Mutations in a minibinder designed against an OmpA-like transmembrane domain

A phenylalanine at the very end of the target chain marked one side of the binding site, where the binder's first helix and its strand both met it. The target was an OmpA-like transmembrane domain-containing outer membrane protein from Vibrionaceae, and the binder had 69 residues. Structures and binding effects alike were computed estimates, and none was measured.

Target sequence: MGVGINGDNSRSALLTVGAEIYKEWSLESSMVFFTEDYKSEDGNGGKVKTDSDVFFFTLAPVYTYSLTQNFDVYGKAGLQIRRANTKTVFSGGDLKKDQKHTGTGSDIGYTYGFGIQYTTTQPIFADSRLRVRAGADWHKGFNGNDGVGTTDKPVFGFQAGLTF

Starting binder sequence: RNEEALRIMRSLIRRVSRIMERALRDDDGPDDIARDIARFASLQLSFLEAAFRDGDDRLYLEVSFSDDN

The two are predicted to dock like this:
């Protein structure tokens, strides 16, 4: 009996708002939304499809160290709230009708990460400079309460935004 | 103060939060996630307003979108 695991469709959106609070320290608030689809088949024509919507809200202090006038490295650690909805559909094989199962998850956890950022020297409009960020973030649950969207592997990302 | 940049950031917070709400794939919309997106967008707006009122010179907003096909 074989298991076919085939790619996922994932869509994500991130919104981060931050402010410098003291010298190299900033406080950031982030909303992170992404979808995660998982699909497999057994060797008897049975199929399992899992669609998940995952939302994080994070609040994290961030420390920034300047390498040059335009490049910084940063590190962050903070708290997060996770919300997840999951729908699993079993179909095919010996089933006469599709079977659906839904679940929700909600917990509090923590996040940490680091990366690099580049800020233009010249404003691009409205006295705002362009900033881009590339980094790795981990999203963890407390006391082993990991769930959909949390993992031991980092999430790599690129972000673009404005600062003034 | 750069009030135009603040207005743009407010608009972006509202627009991106709506994009997140529309990206929910259940047609009936799970009330808890949609409500949380709206609630936390309001908190981000309040954070931005408070930081601007305190005269912080370095407010920033960053977005990212991905469609992995």
């Amino acid at each position: 009996m074989g298991v076919g695991i085939n790619g996922d469709n994932s869509r994500s959106a991130l919104l981060t708002v931050g402010a410098e609070i003291y010298k190299e320290w900033s406080l950031e608030s982030s909303m992170v939304f992404f979808t995660e689809d998982y699909k497999s088949e057994d060797g008897n024509g049975g199929k399992v499809k899992t669609d998940s919507d995952v939302f994080f809200f994070t609040l994290a202090p961030v420390y920034t160290y300047s390498l040059t006038q335009n490049f910084d490295v940063y590190g962050k650690a903070g708290l997060q709230i996770r919300r997840a909805n999951t729908k699993t559909v079993f179909s095919g094989g010996d089933l006469k009708k599709d079977q659906k199962h839904t679940g929700t998850g909600s917990d509090i956890g923590y996040t940490y990460g680091f990366g690099i950022q580049y800020t233009t020297t010249q404003p691009i409009f409205a006295d705002s400079r362009l900033r881009v960020r590339a980094g790795a973030d981990w999203h963890k649950g407390f006391n082993g309460n990991d769930g959909v969207g949390t993992t031991d592997k980092p999430v790599f990302g690129f972000q673009a935004g404005l600062t003034f | 103060r750069n009030e135009e940049a603040l207005r743009i950031m407010r608009s972006l917070i509202r627009r991106v939060s709506r994009i997140m709400e529309r990206a929910l794939r259940d047609d009936d919309g799970p009330d808890d996630i949609a409500r949380d997106i709206a609630r936390f967008a309001s908190l981000q707006l309040s954070f931005l307003e408070a930081a601007f009122r305190d005269g912080d010179d370095r407010l920033y907003l960053e977005v990212s979108f991905s469609d992995d096909n």

The binder's strand paired through backbone hydrogen bonds with target strands on both sides, one spanning Ser10 to Glu20 and the other ending at Phe164. Its two helices covered a largely hydrophobic target surface that included Leu15, Val17, Met31, Phe33 and Phe55. Each variant was compared with the baseline, the best design up to that point, beginning with the starting binder.

The first variant changed alanine 23 to valine in the first helix, and isoleucine 37 to tyrosine and leucine 48 to valine in the second. The original residues lay against target Phe33, Phe55 and Val17, respectively. In simulations of the complex, this variant was predicted to bind far less favorably than the baseline. No reliable pose emerged. Reshaping several hydrophobic contacts at once may have spoiled the fit, but no single mutation could be blamed.

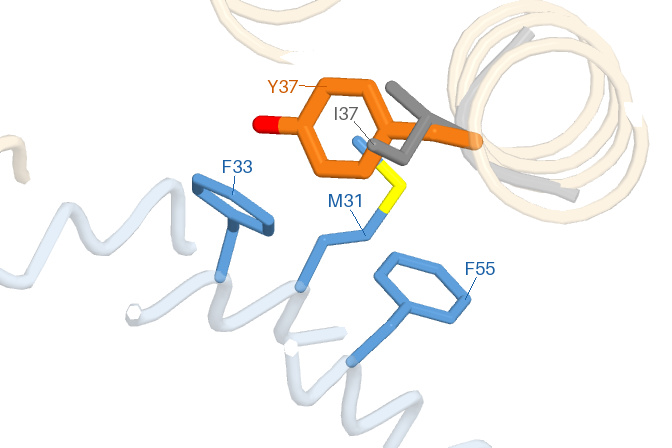
Isoleucine 37 to tyrosine near target Met31, Phe33 and Phe55, with the old side chain gray, the new one orange and target residues blue. Dashes in these pictures mark polar contacts in a single prediction; the discussion ignores those that don't recur across predictions.

Arginine 25 to valine altered the loop between the helices. The arginine formed salt bridges with target Asp37 and Asp53, hydrogen-bonded to the Ser52 backbone and rested on Thr35 and Asp51. The binder with valine was predicted to underperform the baseline. Valine retained only packing and a backbone hydrogen bond with target Asp53, suggesting that this acidic patch called for a long, positively charged side chain.

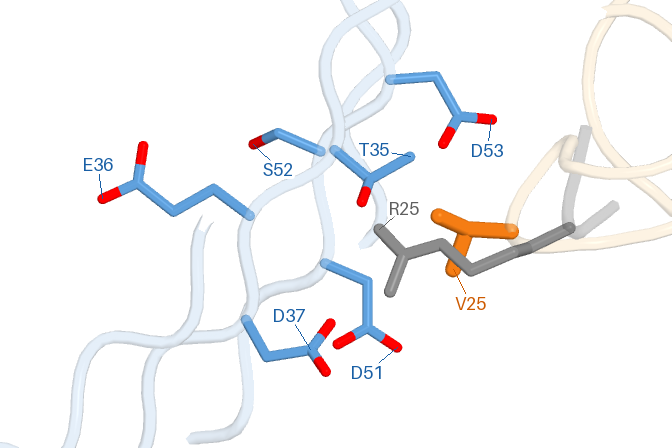
Arginine 25 to valine near target Thr35, Glu36, Asp37, Asp51, Ser52 and Asp53.

Phenylalanine 40 to valine shortened a second-helix side chain that sat against target Met31, Phe55 and Phe57. This variant was predicted to bind much worse, and it could not be placed on the target with confidence. Valine was presumably too small to cover the hydrophobic patch that the ring had occupied.

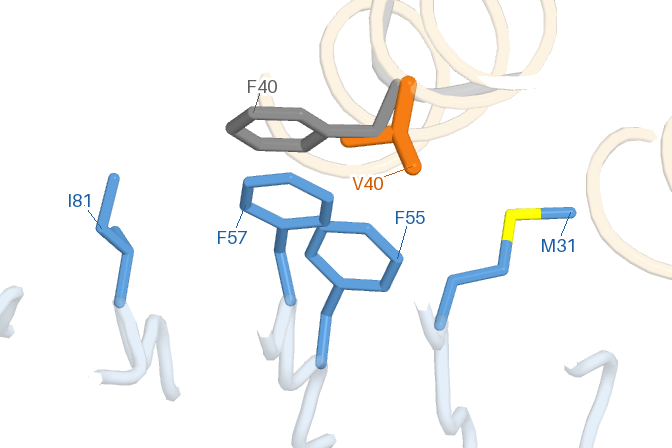
Phenylalanine 40 to valine near target Met31, Phe55, Phe57 and Ile81.

Arginine 58 to alanine, just before the strand, was combined with phenylalanine 65 to asparagine, within it. The arginine made backbone hydrogen bonds with target Glu20 and Phe164 and a salt bridge with Glu20, while lying near the like charge of Arg129. The phenylalanine touched target Ala13. Modelled binding was far less favorable, with no dependable pose. Either the lost side-chain contact with Glu20 or a polar group at a hydrophobic site could have been responsible.

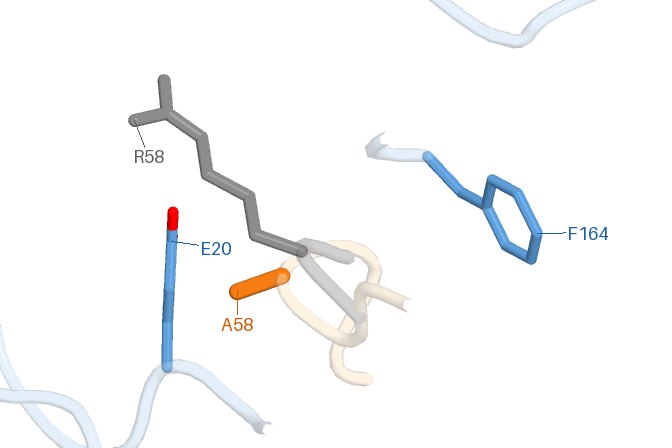
Arginine 58 to alanine near target Glu20 and Phe164.

Arginine 58 to lysine was then paired with asparagine 69 to glutamine at the binder's tail, which only grazed target Asn9. The binder with both was predicted to outbind the baseline and replaced it. Lysine kept the packing and backbone pairing with target Glu20, but lost the salt bridge and the bond to Phe164. Its charge no longer sat near target Arg129, which may have eased repulsion. The glutamine remained as peripheral as the asparagine.

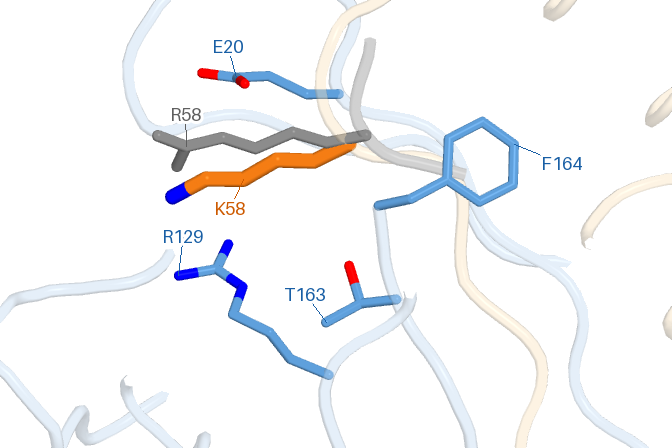
Arginine 58 to lysine near target Glu20, Arg129, Thr163 and Phe164.

Glutamate 4 to histidine affected the start of the first helix, where the glutamate leaned on target Ala126. This variant was expected to bind much worse. Histidine hardly reached Ala126, but so small a contact did not explain so large an effect. An acidic residue can stabilize the beginning of a helix, and that may have contributed.

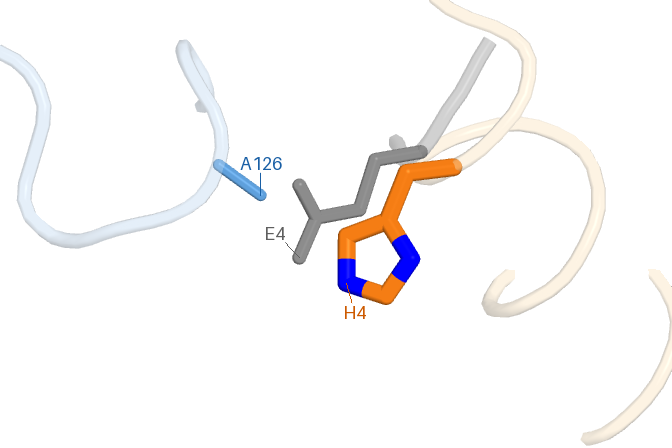
Glutamate 4 to histidine near target Ala126.

Another variant combined isoleucine 33 to threonine, in the second helix, with leucine 59 to phenylalanine and tyrosine 60 to serine, in the strand. The isoleucine contacted target Phe55, Arg83, Ala84 and Asn85, and the leucine touched Ala19 and Phe164. The tyrosine hydrogen-bonded to target Glu28 and spread across Gly18, Ala19, Ser26, Arg131 and Thr163. In simulations, this variant was predicted to bind far less favorably and had no well-defined pose. The smaller threonine and serine likely gave up considerable packing, although the three effects could not be separated.

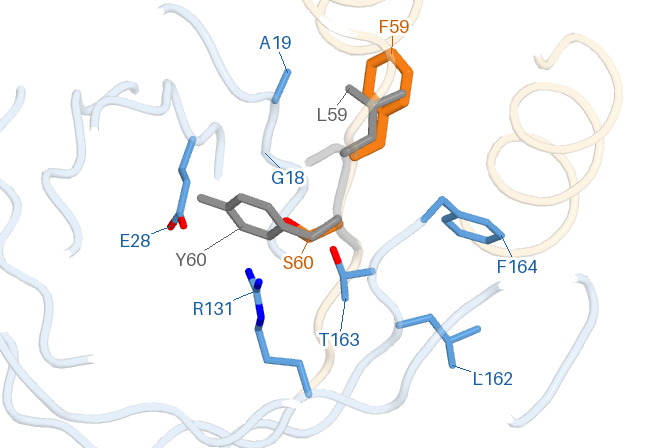
Tyrosine 60 to serine and leucine 59 to phenylalanine near target Gly18, Ala19, Glu28, Arg131, Leu162, Thr163 and Phe164.

Lysine 58 to arginine restored the original residue beside target Glu20 while leaving binder Gln69 in place. The binder with arginine was predicted to underperform the baseline. The salt bridge with target Glu20 returned, but so did the proximity to Arg129, and binder Arg25 lost contact with target Asp51. This comparison isolated a predicted advantage for lysine, possibly because the repulsion outweighed the salt bridge.

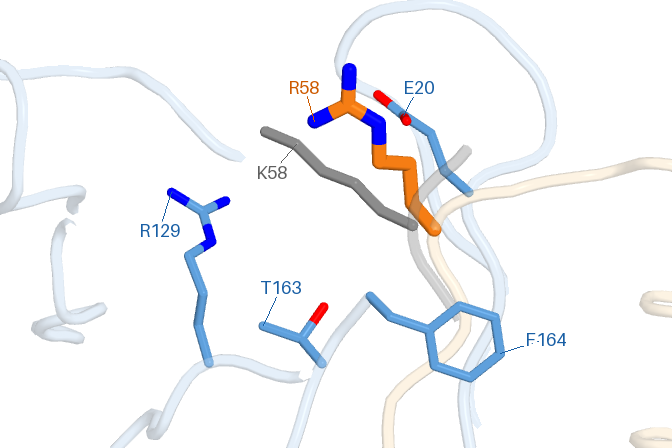
Lysine 58 to arginine near target Glu20, Arg129, Thr163 and Phe164.

Aspartate 56 to isoleucine changed a residue in the loop before the strand that skimmed target Ala19 and Glu20. This variant was expected to bind better and became the baseline. Isoleucine touched the same residues, along with target Ile21, only lightly. The gain may therefore have come from removing a negative charge near Glu20 and offering a nonpolar group to Ala19 and Ile21.

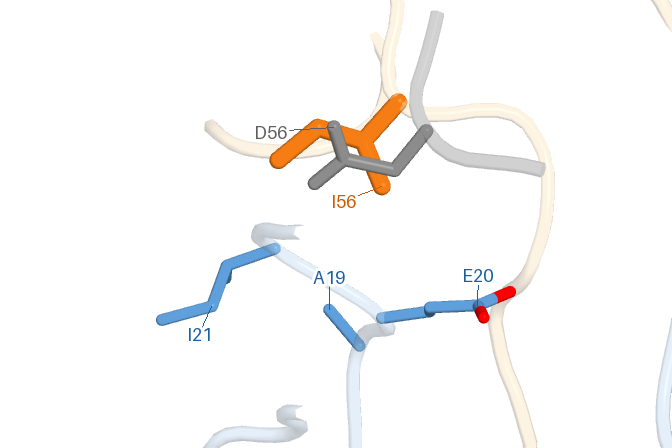
Aspartate 56 to isoleucine near target Ala19, Glu20 and Ile21.

Glutamate 4 to aspartate and alanine 23 to asparagine, in the first helix, were tested with aspartate 57 to tyrosine, in the loop before the strand. The original residues touched target Ala126, Phe33 and, faintly, Phe164, respectively. Computed binding was far less favorable than for the baseline, and no trustworthy pose was found. Polar asparagine may have suited Phe33 poorly, but the cause remained unresolved.

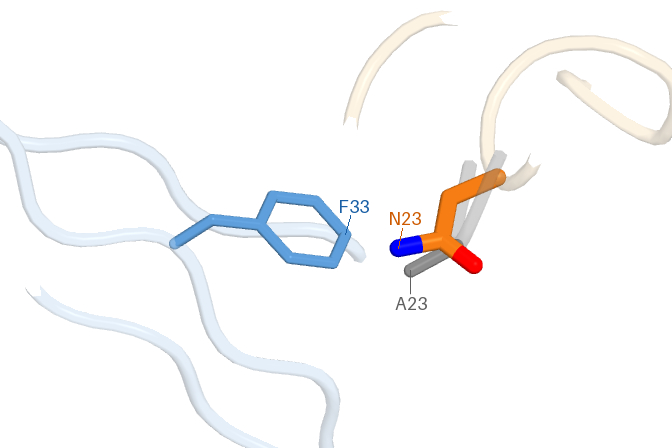
Alanine 23 to asparagine near target Phe33, with the variant superimposed on the baseline pose.

Aspartate 27 to alanine accompanied glutamate 62 to phenylalanine. The aspartate, between the helices, had no stable target contact, whereas the glutamate, in the strand, formed a salt bridge with target Arg133 and touched Ala160 and Gly161. The binder with both was predicted to match the baseline, which was retained. Alanine brushed target Asp53, and phenylalanine kept the backbone pairing with Thr16 while lying against Thr16, Arg131, Val132, Arg133, Gln159 and Ala160. Elsewhere, binder Arg25 lost its salt bridge with target Asp37, while binder Asp32 gained one with target Arg83. Gains and losses apparently balanced.

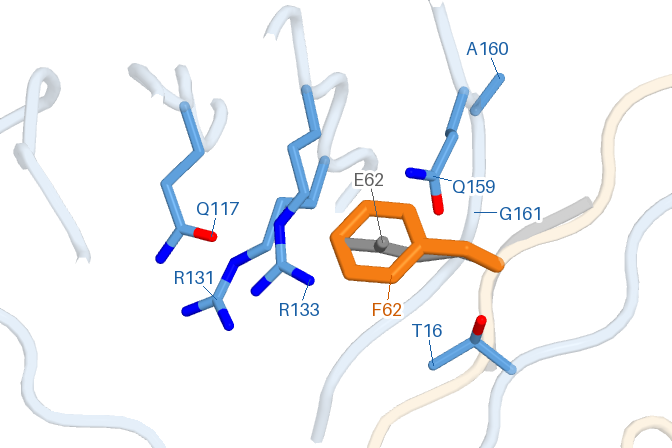
Glutamate 62 to phenylalanine near target Thr16, Gln117, Arg131, Arg133, Gln159, Ala160 and Gly161.

Aspartate 31 to glutamate lengthened a side chain, just before the second helix, that hydrogen-bonded to target Asn85. This variant was predicted to bind much worse. Glutamate made no lasting contact, and binder Arg25 let go of target Thr35, Asp37 and Asp51. The preceding variant had shed the same Arg25 contacts without a net penalty, so the lost hydrogen bond or an altered loop shape seemed the likelier cause.

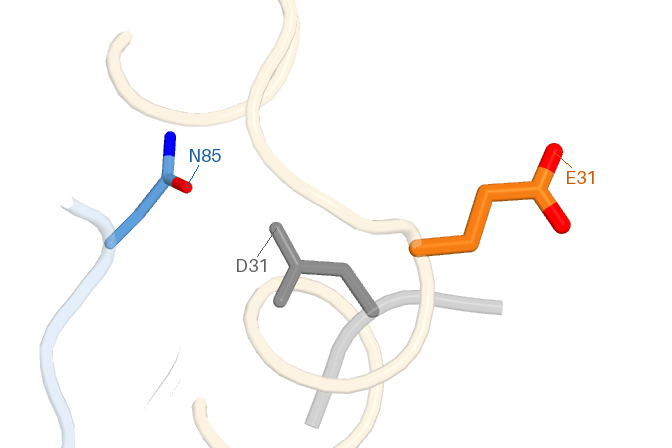
Aspartate 31 to glutamate near target Asn85.

Glutamate 62 to phenylalanine, beside target Arg133, was next combined with alanine 5 to asparagine and aspartate 26 to glutamate. The alanine, in the first helix, touched target Phe164, and the loop aspartate had no consistent partner. In simulations, this variant was predicted to bind about as favorably as the baseline and was not adopted. Binder Asn5 added a hydrogen bond to target Ser128, binder Glu26 formed a salt bridge with target Arg11, and the ring packed as before. Losses, including the contacts of binder Glu4 with target Ala126 and binder Arg25 with target Asp37, may have offset these additions.

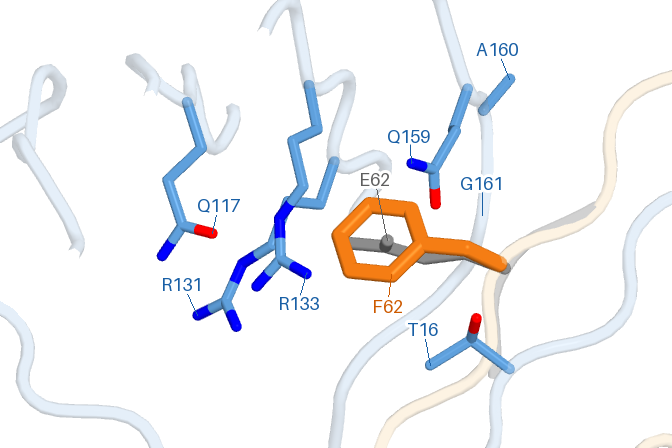
Glutamate 62 to phenylalanine near target Thr16, Gln117, Arg131, Arg133, Gln159, Ala160 and Gly161.

Isoleucine 13 to valine was also tested with glutamate 62 to phenylalanine. The isoleucine, in the first helix, rested on target Leu15 and Val17. The binder with this pair was predicted to match the baseline, which stayed unchanged. Valine reached only Leu15, while the ring again exchanged the Arg133 salt bridge for broader packing. Both mutations may have been neutral, or their effects may have cancelled.

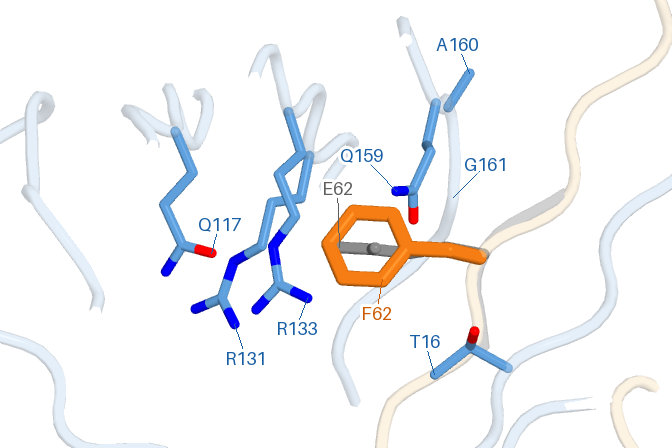
Glutamate 62 to phenylalanine near target Thr16, Gln117, Arg131, Arg133, Gln159, Ala160 and Gly161.

Aspartate 68 to histidine altered the end of the strand, which paired with the backbone of target Ser10. This variant was expected to bind about equally well and was not carried forward. The pairing persisted, suggesting that the side chain mattered little here.

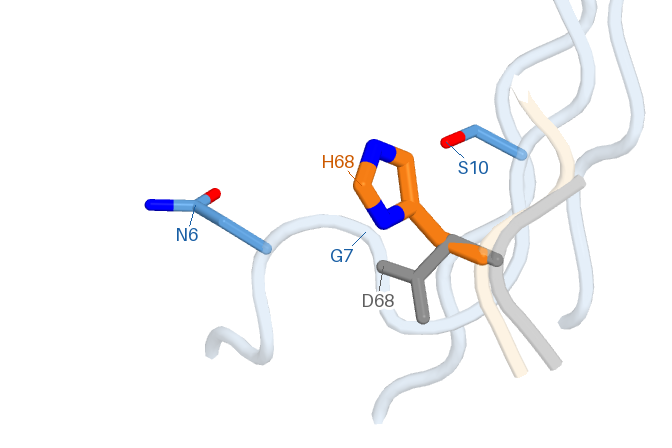
Aspartate 68 to histidine near target Asn6, Gly7 and Ser10.

Alanine 23 to tyrosine was combined with glutamate 62 to phenylalanine and phenylalanine 65 to valine. The original residues contacted target Phe33, Arg133 and Ala13, respectively. In simulations, this variant was predicted to bind more favorably and became the baseline. Tyrosine kept the contact with target Phe33 and extended to Arg11 and Ser12, while binder Phe62 packed as before. Valine only skimmed target Ser12 and Ala13, and binder Leu61 lost contact with target Val17. Because no earlier variant with Phe62 had improved, the tyrosine's reach or valine's preference for strands may have helped, but neither was isolated.

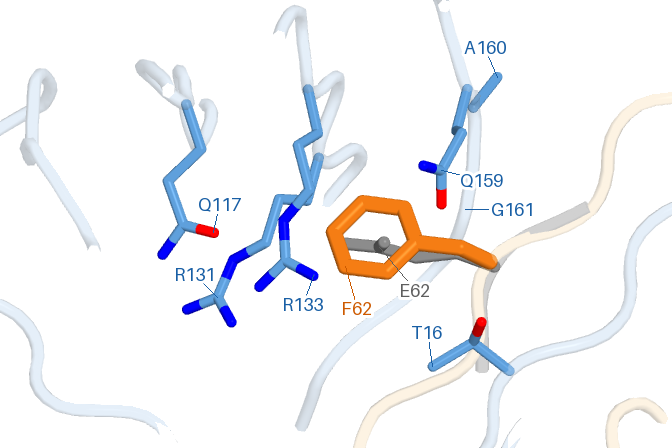
Glutamate 62 to phenylalanine near target Thr16, Gln117, Arg131, Arg133, Gln159, Ala160 and Gly161.

This was the best design overall, carrying Tyr23, Ile56, Lys58, Phe62, Val65 and Gln69. Its interface was modelled with confidence, and it was predicted to bind far better than the starting binder.

Final binder sequence: RNEEALRIMRSLIRRVSRIMERYLRDDDGPDDIARDIARFASLQLSFLEAAFRDGIDKLYLFVSVSDDQ

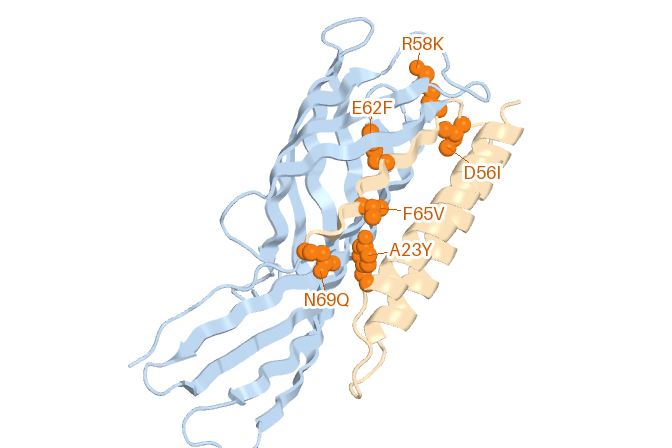
The whole final complex, with the target pale blue, the binder pale orange and side chains that differ from the start as orange spheres.

Taken together, the predictions favored a binder strand paired with the target on both edges and helices covering the adjacent hydrophobic surface. Single mutations supported a large hydrophobic side chain at binder position 40 against target Met31, Phe55 and Phe57, and arginine at 25 beside target Asp37 and Asp53. They also supported the binder's Glu4 and Asp31, lysine over arginine at 58, and a nonpolar residue at 56. Binder Tyr23, Phe62 and Val65 were favored only as a group, and position 68 tolerated a change of charge. Binder Ile33, Ile37, Leu48, Leu59 and Tyr60 appeared worth keeping, though they were changed only in combinations. The predictions argued against shrinking the hydrophobic anchor at 40, lengthening the aspartate at 31, and placing like charges close to target Glu20 or Arg129.